Designing a nanobody against a DJ-1/PfpI domain protein

How can a binder cover greasy side chains while accommodating the charges and backbone groups around them? That is the problem posed by this site on a DJ-1/PfpI domain-containing protein from Actinomycetes, where helices and loops mix aromatic, acidic and basic residues.

Target sequence: MNTCYLTGGHGAMFDFGGTELAALTARFHDSGRIVSAVCHGPAALLNVTLAQGRPLLENRNVTGYSWPEEEAARREDAVPFDLQDALRKRGANYSHTAKPFQPYVAQYGSMIAGQNPASARPVAEAVVARRTT

Starting nanobody: QVQLAESGGGLVQAGGSLRLSCAASGRLDDFYVLGWFRQAPGKERDFVAGIIIKRGRPYYADSVKGRFTITRDNYKNTLYLQMDSLKPEDTAVYYCKGFRMDDVTGKLNDVWGQGTLVTVSS

A model of the two together, with the target as the first chain:
């Protein structure tokens, strides 16, 4: 398997952060394989550490479901924590679109993240483009 | 290191009830999420029920909605799973799990109990 797809809606934030998934994701990254995530899927990256304990996310461009989008959808109570804040605390360069629900992809090397469900197709396109180059 | 310990498993006939307990060695309020997972023989571990600690909102897998109830007791630092209308397919080892997050680093840490066996006979 050459690609690890980390997808998920709000439910993904309740069943993530497992040591096994984090170790697998780190091995994908270390082997040069693509790691991609969409919407709430980036929560699975919070536990990923690389050699010497460095967070995978540190100083990397990333996105994920934004807090303004949680507020606009009136779903603040549906998630255990603020995903964009958590990504920033792990040292990521988090960004999101100014308007909620617009497609947005953040890419850093083999790591490709989509902000929201509208971003799923653009993420898939970026994954394909990287695999063919 | 906060530890979680399950108890209350056992043998029960279909249609019966059982209450599982998950005792924490520290405060439940230090978790973001506490929940229950189960693993039947030869199967993957599946989500059963969870609760967002800060907001108290419970979540249930579709297969247990209306039959299982997750609650907590902050004085005893204990999470409960009330299981009613049990079916043979509910037979599994039940695990308690929690997620903590370091407020400074953002690192998530998961904590698992050792499991308690529930057997539901026809």
């Amino acid at each position: 398997m050459n690609t690890c797809y980390l997808t998920g809606g709000h439910g993904a934030m309740f069943d993530f952060g497992g040591t096994e998934l984090a170790a697998l994701t780190a091995r994908f990254h270390d082997s040069g394989r693509i790691v991609s995530a969409v919407c709430h899927g980036p929560a699975a990256l919070l536990n990923v550490t690389l050699a010497q304990g460095r967070p995978l996310l540190e100083n990397r461009n990333v996105t994920g479901y934004s807090w303004p989008e949680e507020e606009a959808a009136r779903r603040e109570d549906a998630v255990p924590f603020d995903l964009q804040d958590a990504l920033r605390k792990r040292g990521a360069n988090y960004s999101h679109t100014a308007k909620p629900f617009q497609p947005y992809v953040a890419q850093y090397g083999s790591m490709i993240a989509g902000q929201n469900p509208a971003s799923a197709r653009p993420v898939a396109e970026a994954v394909v483009a990287r695999r063919t180059t | 290191q906060v530890q979680l310990a399950e108890s209350g498993g056992g043998l029960v006939q279909a249609g019966g009830s059982l209450r599982l307990s998950c005792a924490a060695s520290g405060r439940l309020d230090d978790f973001y999420v506490l929940g229950w997972f189960r693993q039947a023989p030869g199967k993957e571990r599946d989500f059963v029920a969870g609760i967002i600690i800060k907001r108290g909102r419970p979540y249930y897998a579709d297969s247990v909605k209306g039959r299982f109830t997750i609650t907590r007791d902050n004085y005893k630092n204990t999470l409960y799973l009330q299981m009613d209308s049990l079916k043979p397919e509910d037979t599994a080892v039940y695990y308690c799990k929690g997620f903590r997050m370091d407020d400074v680093t953002g690192k998530l840490n998961d904590v698992w109990g050792q499991g308690t066996l529930v057997t539901v006979s026809s």

Every structure and binding outcome here is computed, and none comes from an experiment. Numbering is sequential along each chain rather than by an antibody scheme. Each trial alters the parent sequence, meaning the best nanobody so far.

Trial 1. Problem: What does I52V+K107L, in CDR2 and CDR3, do to the complex? Solution: Predicted binding is reduced. In the parent sequence, Ile52 rests on target Val79 and Pro80, and Lys107 lies against target Arg90. The variant cannot be placed reliably on the target, so contacts cannot explain the loss. Neither substitution is kept.

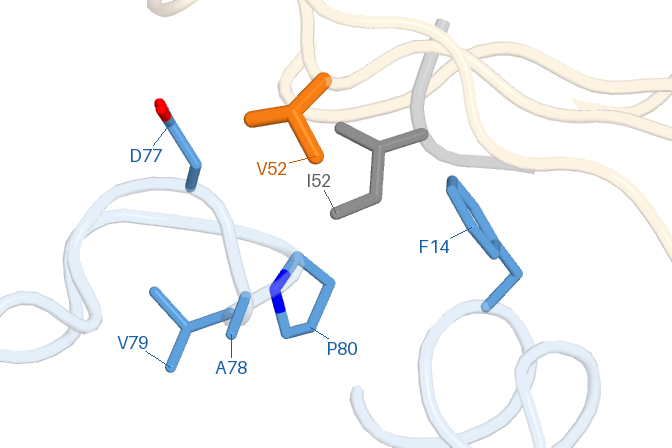
I52V, with the old side chain in gray, the new one in orange, and target residues including Val79 and Pro80 in blue. Dashes in these pictures mark polar contacts in a single prediction; a bond that most other predictions lack is treated as absent in the text.

Trial 2. Problem: How does Y32N in CDR1 fare? Solution: It is predicted to strengthen binding greatly. Binder Tyr32 leaned on target Phe81, whereas Asn32 hydrogen-bonds to the backbone of target Pro80. Binder Phe99 and Met101 now reach Phe81, suggesting that the small amide both satisfies a backbone group and makes room for CDR3. Y32N is carried forward.

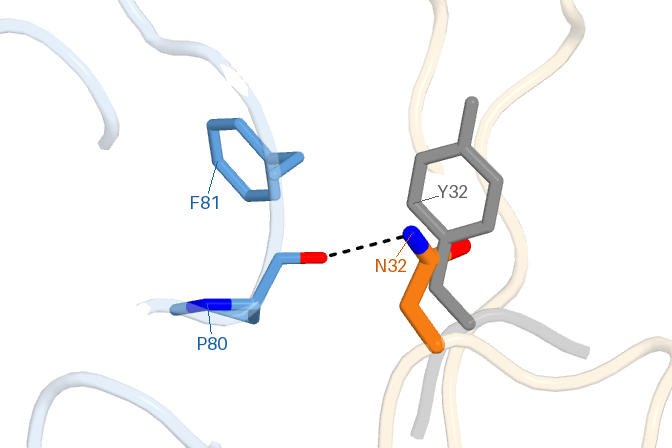
Y32N beside target Pro80 and Phe81.

Trial 3. Problem: What follows from I52T in CDR2? Solution: Computed binding goes down sharply, and Ile52 stays. In the current parent sequence it fits against target Met13, Ala78, Val79 and Pro80, while threonine only grazes the target. The shorter, more polar side chain probably covers this hydrophobic patch poorly.

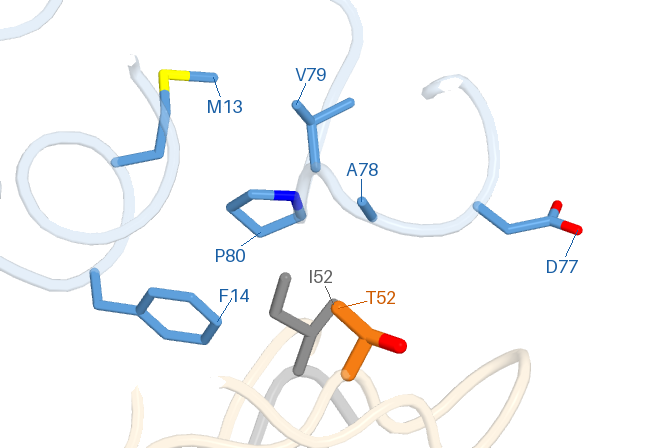
I52T near target Met13, Ala78, Val79 and Pro80.

Trial 4. Problem: What about L34I+Y59L, in CDR1 and CDR2? Solution: The pair is computed to be unfavorable and is dropped. Binder position 34 hardly meets target Phe14 with either residue. Binder Leu59 keeps Phe14 but loses tyrosine's contacts with target His10 and Met13 and its hydrogen bond to the Ala78 backbone. That is the likelier cause, though it is not tested alone.

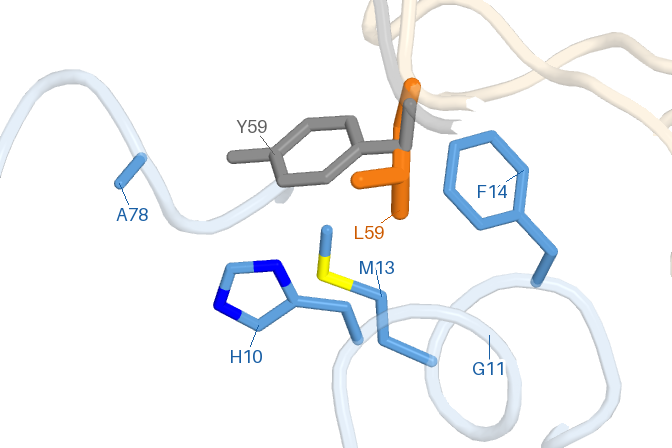
Y59L with target His10, Met13, Phe14 and Ala78.

Trial 5. Problem: What does I52V do by itself? Solution: Predicted binding is essentially unchanged, so the parent sequence stands. Valine only brushes the patch that isoleucine covered, while binder Thr105 and Asp110 gain hydrogen bonds elsewhere. Since valine and threonine are similar in size, polarity may be what made threonine costly.

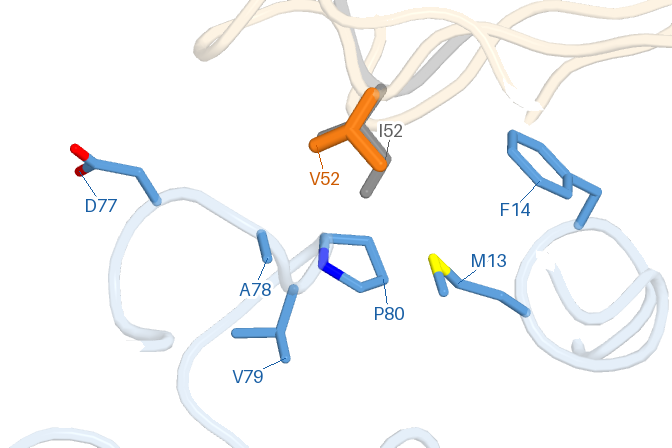
I52V facing target Met13, Ala78, Val79 and Pro80.

Trial 6. Problem: How does the complex respond to I52V+Y59Q+G106Y, across CDR2 and CDR3? Solution: The set is predicted to destabilize it severely and is discarded. Binder Val52 meets target Phe14 and Pro80, and Gln59 hydrogen-bonds to target His10 in place of the Ala78 backbone. Where glycine made little contact, binder Tyr106 bonds to target Lys89 and lies against Arg90. Binder Asn32 and Asp103 lose their hydrogen bonds, so the new contacts may come at the expense of the overall fit.

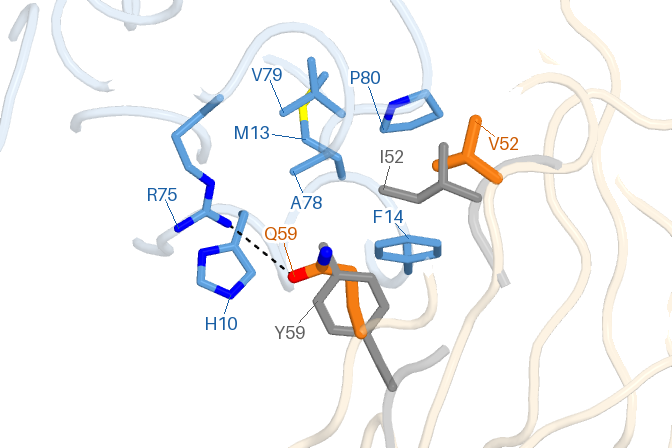
I52V+Y59Q among target His10, Phe14, Ala78 and Pro80.

Trial 7. Problem: What is the effect of R57Y+D103E+D110F, in CDR2 and CDR3? Solution: Computed binding goes up. Binder Tyr57 settles on target Ala78, which arginine scarcely reached, and Glu103 retains the backbone hydrogen bond to target Lys89. Binder position 110 shifts from target Gly17 to Asp15. Added aromatic surface and less negative charge near Asp15 may both help, but their shares are unknown. All three substitutions are kept.

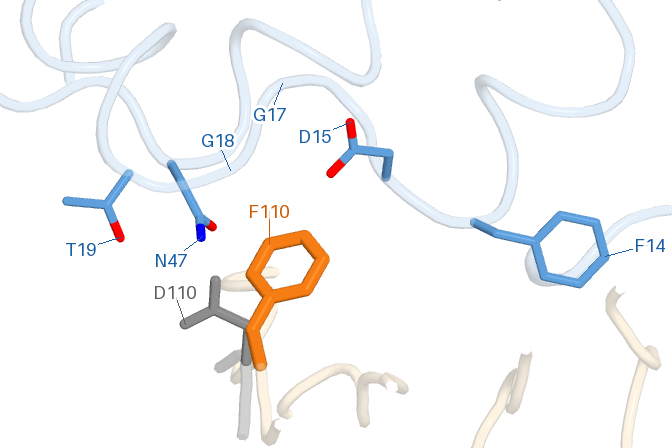
D110F near target Asp15, Gly17 and Thr19.

Trial 8. Problem: What happens with N32V in CDR1? Solution: Predicted binding is greatly reduced, and Asn32 remains. Valine touches target Pro80, but its side chain cannot hydrogen-bond to the backbone. Binder Phe99 also loses target Pro80, and binder Leu108 loses target Phe81. Together with the tyrosine result, this points to a need for a compact hydrogen-bond donor.

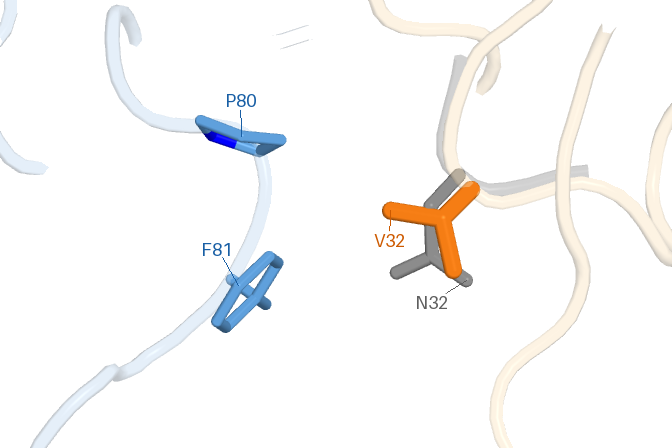
N32V beside target Pro80 and Phe81.

Trial 9. Problem: How does V33A+K107L, in CDR1 and CDR3, compare? Solution: It is predicted to stabilize the complex. Binder Ala33 keeps target Phe14 and gives up Pro80, against which binder Asn32 now nestles. Binder Leu107 adds target Asn47 to the existing Arg90 contact. Removing a positive charge beside that arginine plausibly helps, although neither substitution is isolated. Both enter the parent sequence.

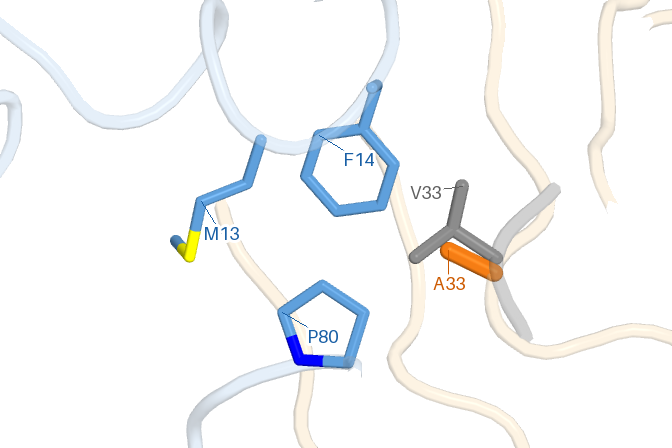
V33A with target Met13, Phe14 and Pro80.

Trial 10. Problem: What comes of I52A+Y59H in CDR2? Solution: The pair is predicted to weaken binding and is set aside. Binder Ala52 retains target Phe14 but loses Ala78, Val79 and Pro80. Binder His59 contacts target Gly11 and Phe14, without tyrosine's hydrogen bonds to Arg75 and the Ala78 backbone. Both replacements seem too short to reach that loop.

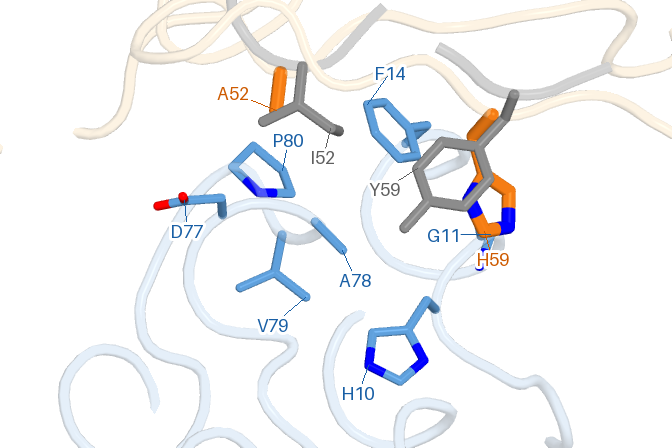
I52A+Y59H near target Gly11, Phe14, Ala78 and Pro80.

Trial 11. Problem: What if glycines in CDR2 and CDR3 change, as in G50P+G106S? Solution: This is computed to be highly unfavorable, and both glycines stay. Neither made much contact, whereas binder Pro50 presses on target Phe14 and Ser106 hydrogen-bonds to the backbone of target Ala86. However, binder framework residues Phe37 and Phe47 lose target Phe14 and Gly11, respectively. The glycines may provide clearance or backbone freedom.

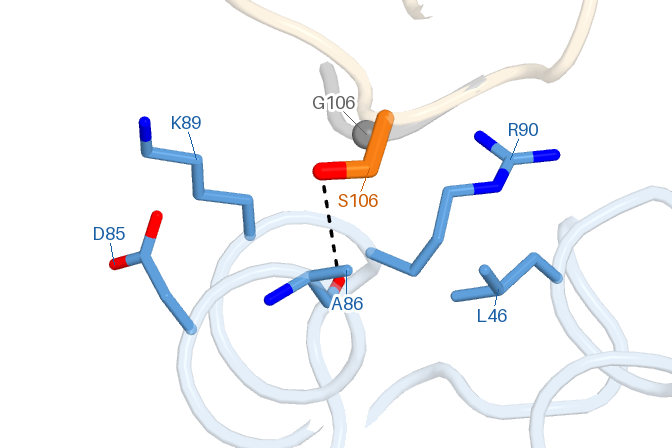
G106S beside target Ala86, Lys89 and Arg90.

Trial 12. Problem: Where does G50L+Y57F+Y59R, all in CDR2, lead? Solution: Computed binding goes down steeply, leaving the parent sequence in place. Binder Leu50 meets target Phe14, and Phe57 adds target Asp77 to its Ala78 contact. Binder Arg59 bonds to target His10 but abandons Met13, Phe14, Arg75 and Ala78. Losing tyrosine's network and crowding position 50 are both plausible causes.

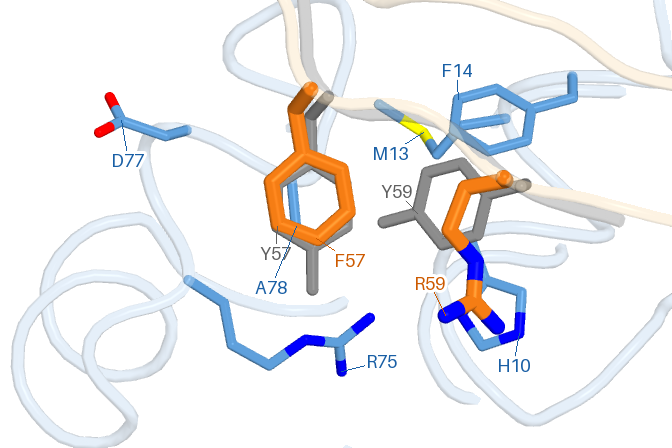
Y57F+Y59R with target His10, Arg75, Asp77 and Ala78.

Trial 13. Problem: What does I51M+E103D+V104Y do in CDR2 and CDR3? Solution: Predicted binding is about the same, and the set is not adopted. Before and after, binder positions 51 and 104 only skim target Phe14 and Lys89, respectively. Binder position 103 bonds to Lys89 through its backbone, which presumably works with either acidic residue.

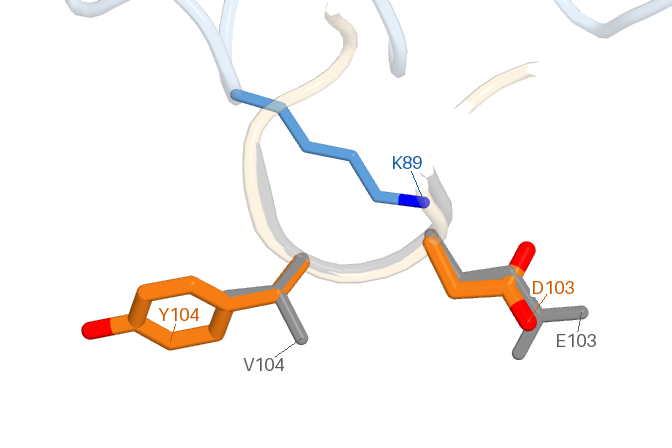
E103D+V104Y beside target Lys89.

Trial 14. Problem: How does I51H+K97Y, in CDR2 and CDR3, turn out? Solution: It is predicted to destabilize the complex and is not kept. Binder position 51 remains peripheral, while Tyr97 loses lysine's contact with target Asp15. Binder Tyr59 also loses its bond to target Arg75. A new salt bridge from binder Glu103 to target Lys89 apparently does not compensate.

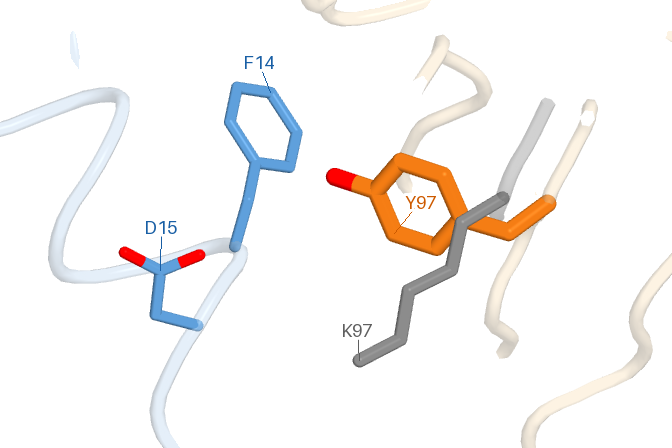
K97Y near target Phe14 and Asp15.

Trial 15. Problem: What results from Y59K+M101D+L107W, in CDR2 and CDR3? Solution: The set is predicted to weaken binding greatly and is rejected. Of tyrosine's partners, binder Lys59 keeps only target Phe14. Binder Asp101 loses methionine's hold on target Phe81 and Ala86, while Trp107 adds target Thr49. Placing charges against largely nonpolar surfaces probably outweighs that gain.

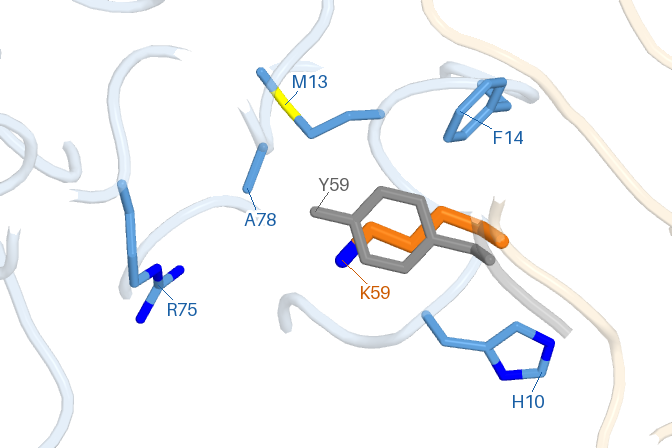
Y59K among target His10, Phe14, Arg75 and Ala78.

The best design overall comes from trial 9 and carries Y32N+V33A+R57Y+D103E+K107L+D110F. Its predicted binding is greatly improved over the start, and its interface is modelled with confidence.

Final nanobody: QVQLAESGGGLVQAGGSLRLSCAASGRLDDFNALGWFRQAPGKERDFVAGIIIKRGYPYYADSVKGRFTITRDNYKNTLYLQMDSLKPEDTAVYYCKGFRMDEVTGLLNFVWGQGTLVTVSS

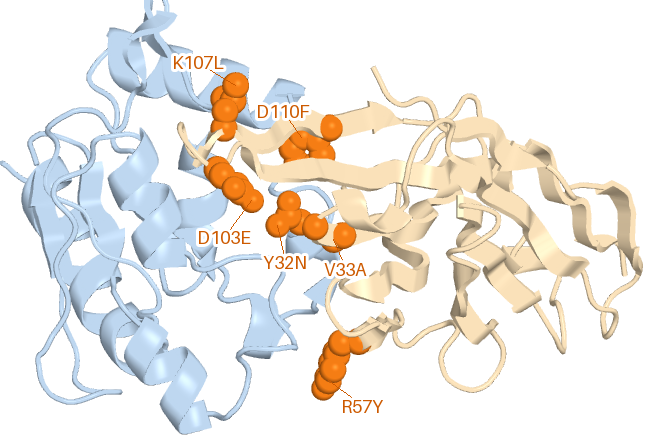
The final complex, with the target in pale blue, the binder in pale orange, and side chains that differ from the start as orange spheres.

What does this target want from a binder? The clearest predictions favor asparagine at binder position 32, bonding to the target Pro80 backbone, and a branched hydrophobic residue at 52, either isoleucine or valine. They also favor binder Tyr59, whose ring and hydroxyl can combine packing around target Phe14 with bonds to Arg75 and Ala78. Every variant replacing it has reduced predicted binding, though each carries other substitutions.

In CDR3, the models use hydrophobic binder Phe99, Met101 and Leu108 to cover target Phe81, and backbone hydrogen bonds to hold target Lys89 and Arg90. Binder Ala33, Tyr57, Leu107 and Phe110 are supported only as parts of combinations. The predictions argue against tyrosine or valine at binder position 32 and threonine at 52 and, less directly, against a negative charge at 101 or replacing Gly50, Lys97 or Gly106.